# Antibody loops against a response regulator receiver protein

Target, a response regulator receiver protein from Verrucomicrobiota: MHTVKPILLVEDNEDDVFFMKRAAKTAEIADPLLVATDGQEAIDFLSGTGIYADRDKYPIPSLVLLDLKLPRKSGHEVLQWIRAQSQFKTLIVIILSTSREGRDVELAYQSGANSYLVKPTGSPQLTEMARSLKDYWLKQNVFAP

Starting antibody Fv, with each chain numbered sequentially: VH: EVQLQQSGAELVKAGASVKLSCPASGLSFYLNAAHWVKQRPEQGLEWIGRIDLQIGFKKFDPKFQGKATITADTSSNTAYLQLSSLTSEDTAVYYCARGVLSILSYWGQGTTLTVSS VL: DIQMTQSSSSFSVSLGDRVTITCKATEDIALRLAWYQQKPGSAPRLLISGANKLETGVPSRFSGSGSGKDYTLSITSLQTEDVATYYCQQYGSLIITFGGGTKLEIK

Structure prediction before any mutation:
């Protein structure tokens, strides 16, 4: 059985989650968009802890969209944890944040982010980002068997 | 249609500086990195560095730190490569390229730089 | 600093041959590998990304394989237009590197 791997969105703001899901639908992204609402939930998802042990329901994602400002564990802490796991050294992690601060950008790349995108503030720009994700980023997702 | 139209050939004296340009059209803003690649006559490809156009983050191969400066103008979707203190070792074709995940999906035609003594 | 080695700098080939070009990384790059074709006087052209994903418009006689540190580009039934230099490139880190290139020459 071939399972389409999900995109994991790590985002605590429910409005941002709503608008991202809408943009993904408008862009016709076929990949399921699963949500973790804080940094610890993202770690639990990726590690397969608790309810996330059911990998048929919660497959390892092909790509992570990671906000920096999160409850419990910050996005920087989540990214650092991800890269400490040998199984996730190839996982594509894109920082999606409102922050333009040079320190945040530099730390994200030093910690192993694949890219850093600033969140769009308008619906047309969010849809453009979702289409670019579909057309460029998602087609580059390759995992070893 | 994607077009990367690099600036024309340069003949420059040793010791001088040069600035090469690579305006792009037809590319999504979210193709967020511009790269520069050097190729000396009859030699392989050498990556110089990149700039993330949205946020200005730069990364260079260590052997080009101090030699190369990469900048961008996001309003014109143009990347620039500046080379300083030119020597004969800088004689090469310089390519610009754009893509995501450091996959170089779109390439300019190359700019030939000749450094004379 | 991930270095890439293409063990052969050139091959003498005949039209119709199956050609295999190898590329080795100094550390595991987990399929973060691209292949480029360059003809004399032209810019490189992306053929394959993710070790095995053929770019749109690239003939199906090209294929890529490998994992870990070891990768190959295969050309079945070599055509005249395939005579070129082929480069691998890793993107497993922020500092990317190319292999030295493998040039195909007609016998």
């Amino acid at each position: 059985m071939h399972t389409v791997k999900p995109i994991l969105l790590v985002e605590d703001n429910e409005d941002d989650v709503f608008f991202m899901k809408r943009a993904a639908k408008t862009a016709e992204i076929a990949d399921p968009l699963l949500v973790a609402t804080d940094g610890q939930e993202a770690i639990d998802f990726l590690s397969g802890t608790g309810i996330y042990a059911d990998r048929d329901k919660y497959p390892i994602p092909s790509l992570v969209l990671l906000d920096l400002k999160l409850p419990r564990k910050s996005g920087h802490e989540v990214l650092q944890w991800i890269r400490a796991q040998s199984q996730f050294k190839t996982l594509i992690v894109i920082i999606l944040s409102t922050s333009r601060e040079g320190r945040d950008v530099e730390l994200a790349y030093q910690s192993g982010a694949n890219s850093y995108l600033v969140k769009p503030t308008g619906s047309p720009q969010l849809t453009e980002m979702a289409r670019s994700l579909k057309d460029y980023w998602l087609k580059q997702n390759v995992f070893a068997p | 249609e994607v077009q990367l139209q690099q600036s024309g050939a340069e003949l420059v004296k040793a010791g001088a500086s040069v600035k090469l340009s690579c305006p792009a059209s037809g590319l999504s803003f979210y193709l967020n990195a511009a790269h520069w690649v050097k190729q000396r006559p009859e030699q392989g490809l050498e990556w110089i560095g990149r700039i993330d156009l949205q946020i200005g983050f730069k990364k260079f191969d260590p052997k080009f730190q101090g030699k190369a400066t990469i900048t961008a103008d996001t309003s014109s979707n143009t990347a620039y490569l500046q080379l300083s203190s030119l020597t004969s070792e800088d004689t090469a074709v310089y390519y610009c390229a754009r893509g995501v995940l450091s996959i170089l999906s779109y390439w300019g035609q190359g700019t030939t730089l000749t450094v004379s003594s | 600093d991930i270095q890439m080695t293409q063990s052969s700098s050139s091959f003498s080939v005949s039209l119709g041959d199956r050609v295999t070009i190898t590329c080795k990384a100094t550390e595991d790059i987990a399929l973060r590998l691209a292949w480029y074709q360059q003809k004399p006087g032209s810019a490189p052209r992306l053929l394959i990304s993710g070790a095995n994903k053929l770019e749109t418009g690239v003939p199906s006689r090209f294929s890529g394989s490998g994992s870990g540190k070891d990768y190959t580009l295969s050309i079945t039934s070599l055509q005249t237009e395939d005579v070129a230099t082929y480069y691998c490139q890793q993107y497993g880190s922020l500092i990317i590197t190319f292999g030295g290139g493998t040039k195909l020459e007609i016998k």

All structures and binding outcomes described here were computed rather than measured.

## The VH loops and their neighbors

The first design combined VH S28K, F57L and L101R, and was predicted to bind far more weakly than the start. VH Ser28 had hydrogen-bonded to target Ser132, VH Phe57 had rested on target Val105 and Tyr109, and VH Leu101 on target Ile92, Asn114 and Trp137. The long, positive side chains may have fitted poorly, but no reliable pose emerged to show it.

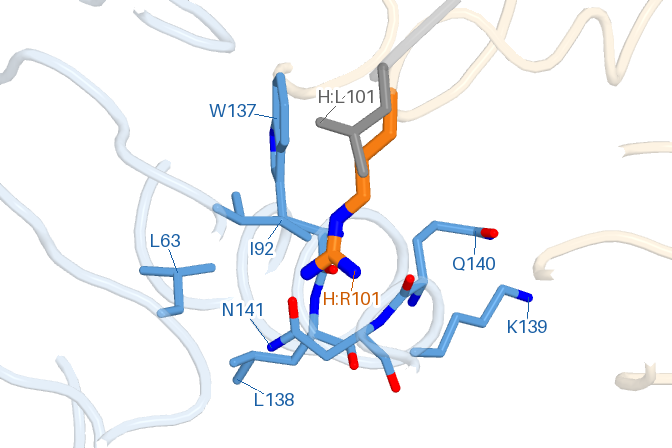
VH L101R overlaid on the earlier pose, with the old side chain gray, the new one orange, and target residues including Ile92 and Trp137 blue. Each close-up shows one of several predicted models, with close polar atoms joined by dashes; the description keeps to bonds found in a majority of the models.

Against the start, VH F57V with VL L94G was predicted to leave a much poorer binder, with no dependable pose. Both original side chains had touched target Tyr109, so shrinking them together probably uncovered part of that helix.

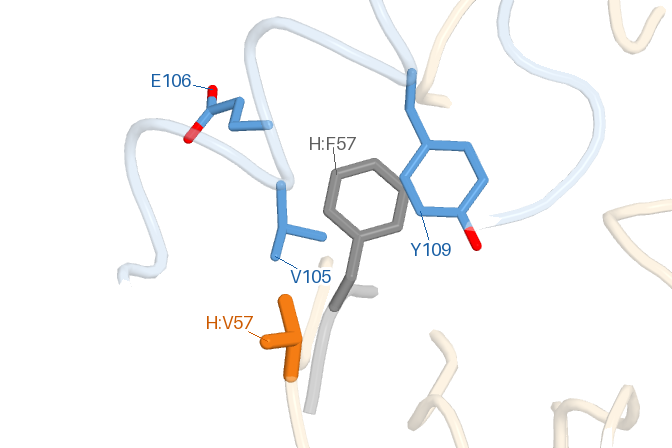
VH F57V beside target Val105, Glu106 and Tyr109.

For VH I103N with Y106T, the computed verdict was severely impaired binding. VH Ile103 had leaned on target Gln140, while VH Tyr106 had grazed target Tyr136. The smaller replacements may have offered too little packing surface, although their placement was uncertain.

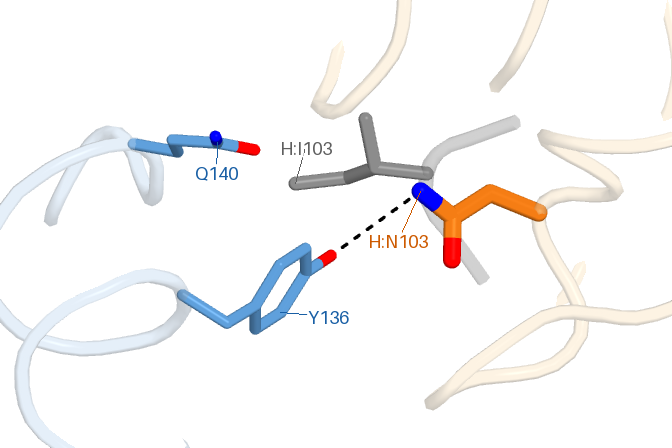
VH I103N near target Tyr136 and Gln140.

## Contacts across VL and VH

VH I103R with VL A30F and S49D likely made a far looser binder than the start. VH Ile103 and VL Ser49 had shared target Gln140, the serine through a hydrogen bond, and VL Ala30 had met target Thr90. New charges and added bulk could each explain why the design found no clear pose.

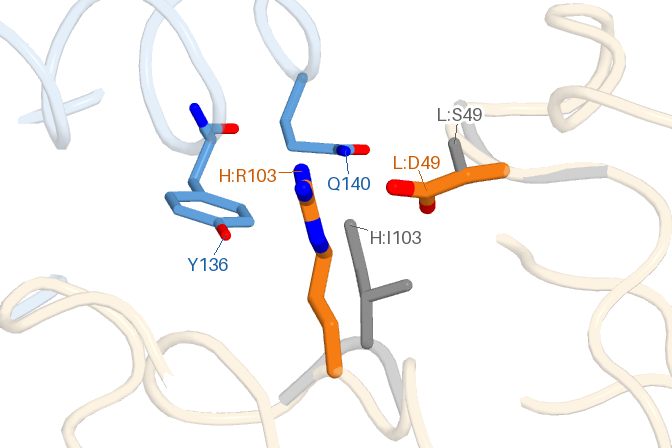
VH I103R and VL S49D overlaid on the earlier pose, near target Tyr136 and Gln140.

With VH Y30H and Q54V plus VL R32W, the binder was expected to fall far behind the start. VH Tyr30 had covered target Pro120, Glu128 and Met129. VH Gln54 and VL Arg32 had hydrogen-bonded to the target backbone at Val118 and Thr90, respectively. Valine's side chain cannot make such a bond, a possible cost, but the new contacts were unresolved.

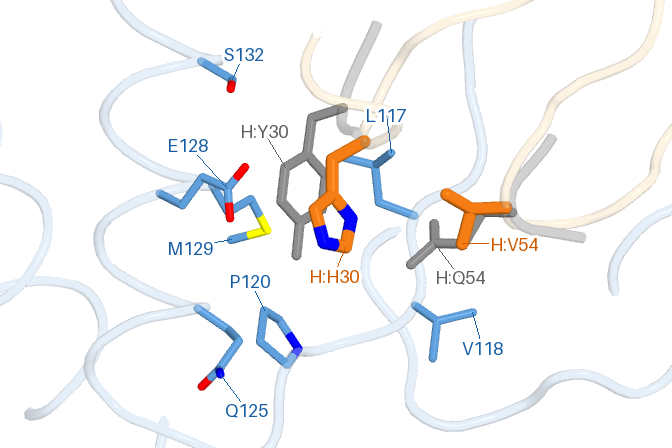
VH Y30H and Q54V overlaid on the earlier pose, near target Val118, Pro120, Glu128 and Met129.

The design with VH D52W and VL L31M and R32M, again built from the start, was modelled as much the weaker binder and could not be placed reliably. VH Asp52 had hydrogen-bonded to target Tyr109, and VL Leu31 had touched target Val142. Replacing both VH Asp52 and VL Arg32 with largely nonpolar residues plausibly sacrificed their hydrogen bonds.

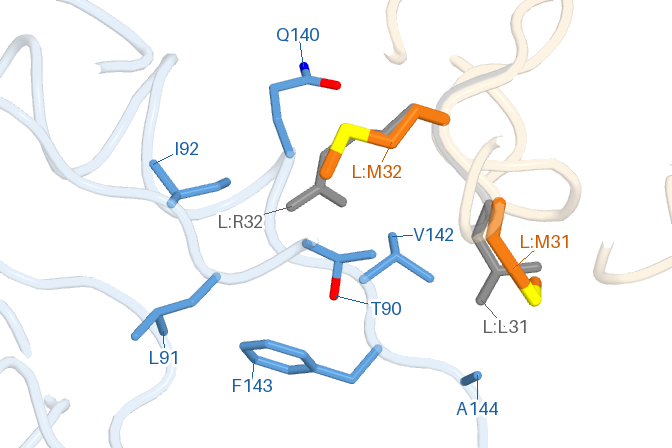
VL R32M and L31M overlaid on the earlier pose, near target Thr90, Ile92 and Val142.

Against the start, VH L31Y and D52N with VL K53R were predicted to leave a far poorer binder. VH Leu31 had lain against target Tyr136, and VL Lys53 had hydrogen-bonded to the backbone of target Asn141. D52N also removed the charge facing target Tyr109. Without a trustworthy pose, the cause stayed open.

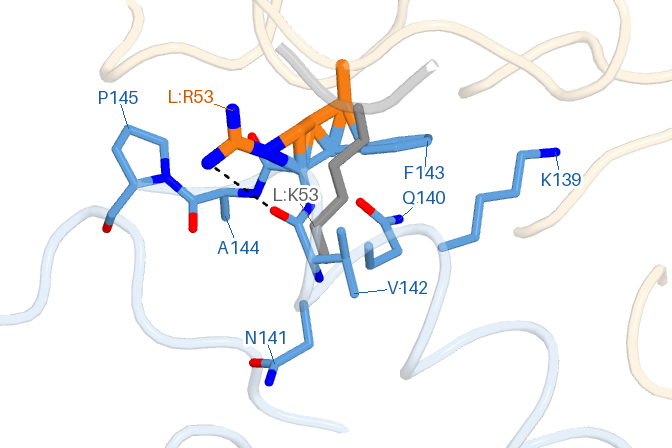
VL K53R beside the target stretch from Lys139 to Pro145.

For VH R50W and V100L with VL R32I, the predicted verdict was greatly impaired binding, with no settled pose. VH Arg50 had only brushed target Tyr109, whereas VH Val100 had sat against target Tyr136 and Trp137. Leucine may have crowded those rings, and isoleucine lacked the polar group VL Arg32 had offered target Thr90.

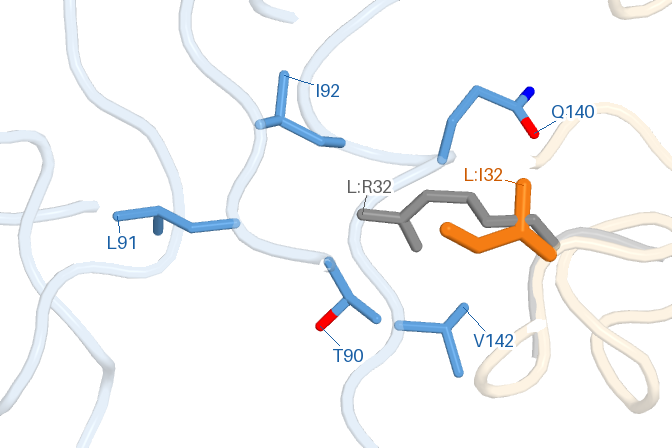
VL R32I overlaid on the earlier pose, near target Thr90 and Ile92.

VH R50G and L101H with VL R32L likely made the binder far looser than the start. VH Leu101 and VL Arg32 had both contacted target Ile92, so that patch may have been disturbed from both chains. No credible pose was available to check this.

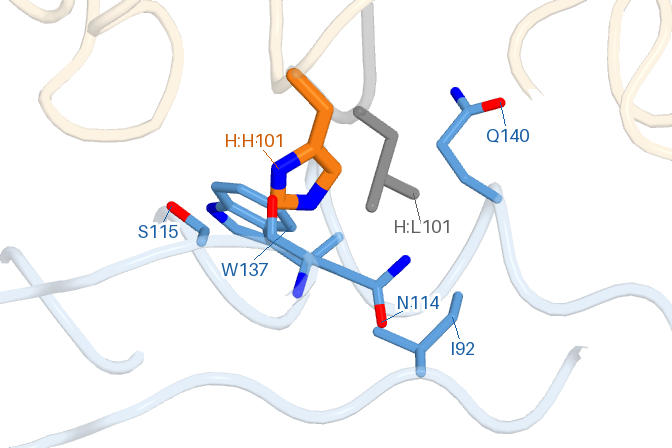
VH L101H overlaid on the earlier pose, near target Ile92, Asn114 and Trp137.

## The rim around target Gln140

With VH S105A and VL E55Q, the design was expected to outbind the start, and it became the best design so far. Neither old residue had held a steady target contact, and both new ones only grazed target Gln140. Elsewhere, VH Ser28 gained a hydrogen bond to target Glu128. Removing a hydroxyl and a charge may have made the rim easier to bury, but such light contacts did not explain the gain.

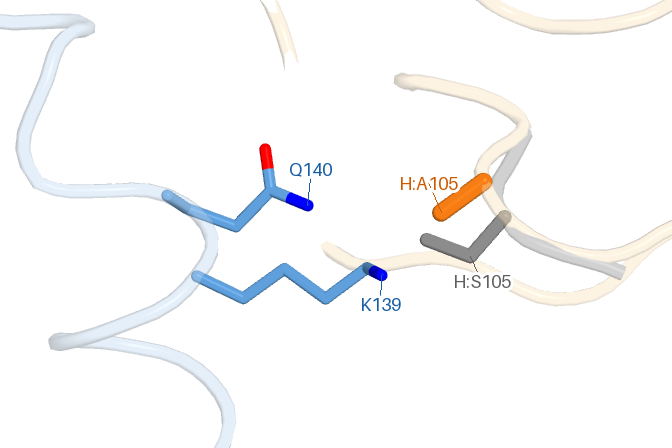
VH S105A near target Lys139 and Gln140.

## CDR-H1 and CDR-H3

VH Y30F, L31F and L101E were added to that design. The result was predicted to be a far stronger binder, and all three were carried forward.

VH Phe30 kept target Met129 but lost the tyrosine's contacts with target Pro120 and Glu128. VH Leu31 had by then been nestled among target Ile94, Leu117, Ser132, Leu133 and Tyr136, yet VH Phe31 made no consistent contact. VH Glu101 gave up the leucine's contact with target Ile92, hydrogen-bonded to target Asn114 and lay against target Trp137.

The pose also shifted, with VH Lys59 gaining a salt bridge to target Glu106 and VH Phe57 leaving target Tyr109. Glutamate may have suited the asparagine's amide better than the arginine or histidine tried earlier, but none of them was tested alone.

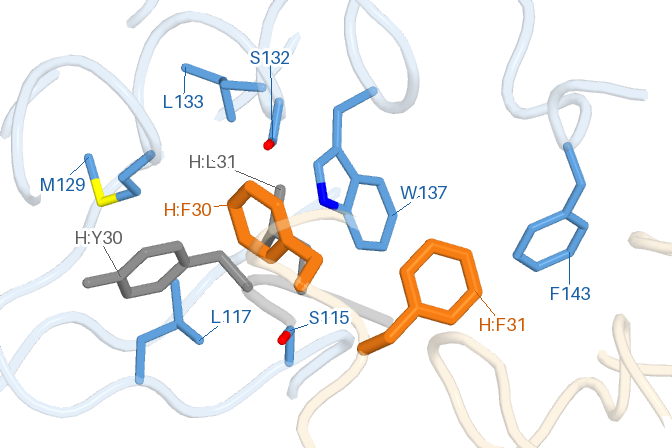
VH Y30F and L31F near target Leu117, Met129, Leu133 and Trp137.

## CDR-L2, CDR-H1 and CDR-H2

Against the best design so far, VH F29Y with VL K53R and L54E was predicted to leave binding about unchanged, and the set was not kept. VH Tyr29 brushed target Gln125, where phenylalanine had made no lasting contact. VL Arg53 traded light touches on target Gln140 and Asn141 for others on Phe143 through Pro145, and VL Glu54 lost the leucine's faint contact with target Val142. These marginal contacts apparently mattered little.

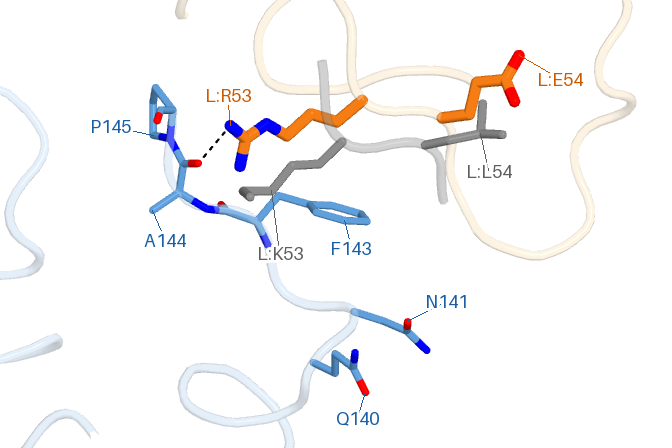
VL K53R and L54E near target Gln140, Asn141, Phe143 and Pro145.

For VH Q54I with VL Q55N, the computed verdict was severe impairment relative to the best design so far, and both were dropped. The backbone of VH Gln54 had hydrogen-bonded to target Arg100, and VL Gln55 had by then reached the backbone of target Phe143. Branched isoleucine may have distorted its loop, and the shorter asparagine may have missed its hydrogen bond, though no reliable pose confirmed either.

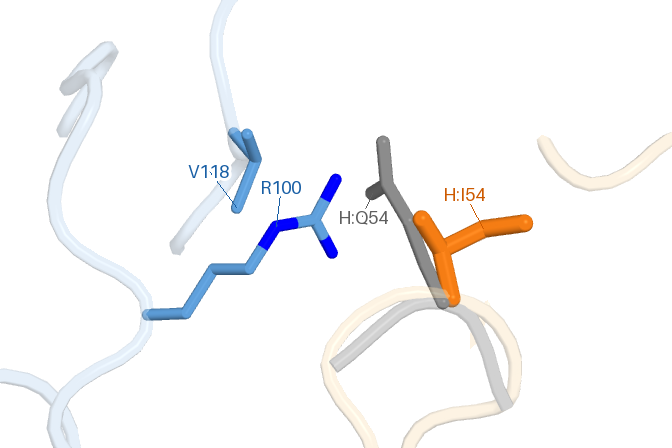
VH Q54I overlaid on the earlier pose, near target Arg100 and Val118.

VH N32W and I55V with VL T56L likely made a tighter binder than the best design so far, and were kept. VH Trp32 settled against target Tyr136, where asparagine had made no steady contact. VH Ile55 had touched target Val105 and Val118. The smaller valine lay along the target strand from Tyr116 to Val118, and its backbone hydrogen-bonded to target Arg100. VL Leu56 met target Ala144, whereas threonine had met Pro145.

Elsewhere, VH Phe31 gained contact with target Ser115. VL Asp28 lost a salt bridge to target Lys89, but VL Arg32 no longer sat near the like charge of target Arg83. Broader packing and less repulsion may both have helped.

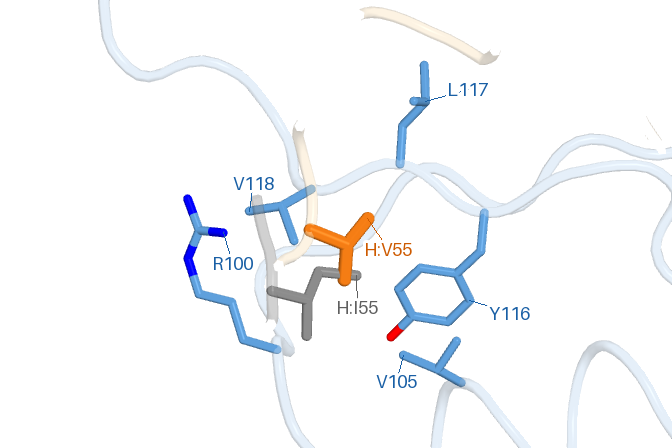
VH I55V with target Arg100, Val105, Tyr116, Leu117 and Val118.

## The whole interface

That design was the best overall, predicted to bind far better than the start: VH: EVQLQQSGAELVKAGASVKLSCPASGLSFFFWAAHWVKQRPEQGLEWIGRIDLQVGFKKFDPKFQGKATITADTSSNTAYLQLSSLTSEDTAVYYCARGVESILAYWGQGTTLTVSS VL: DIQMTQSSSSFSVSLGDRVTITCKATEDIALRLAWYQQKPGSAPRLLISGANKLQLGVPSRFSGSGSGKDYTLSITSLQTEDVATYYCQQYGSLIITFGGGTKLEIK

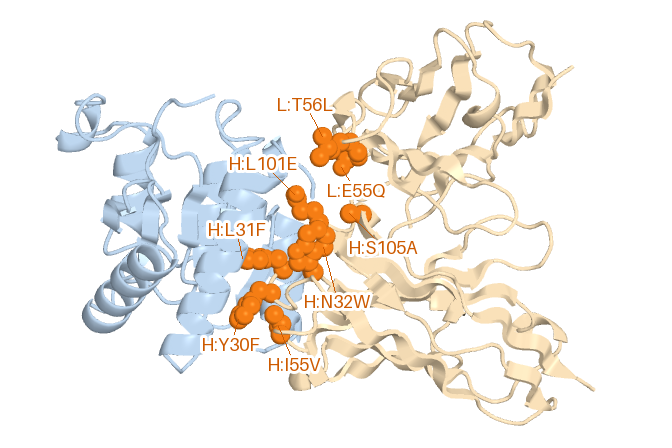
The final complex, with the target pale blue, the binder pale orange and side chains that differ from the start as orange spheres.

The predictions favored an aromatic CDR-H1 on the target's largely nonpolar helix and strand surface. In the final model, VH Phe30 covered target Leu117, Pro120, Glu128 and Met129, and VH Phe31 sat among target Ile94, Ser115, Leu117, Ser132, Leu133 and Trp137. VH Trp32 and Val100 shared target Tyr136. Compact VH Val55 followed the strand, while hydrophobic VH Phe57 and VL Leu94 covered the helix around target Glu106.

They also favored polar partners around that core: VH Ser28 for target Ser132, VH Asp52 for target Tyr109, VH Gln54 for target Arg100 and Val118, VH Lys59 for target Glu106, and VH Glu101 for target Asn114.

They disfavored designs that replaced VH Asp52, Gln54 or Ile103 or VL Arg32, shrank VH Phe57, or put arginine or histidine at VH position 101. Because the substitutions always came in groups, these preferences applied more firmly to combinations than to any single residue.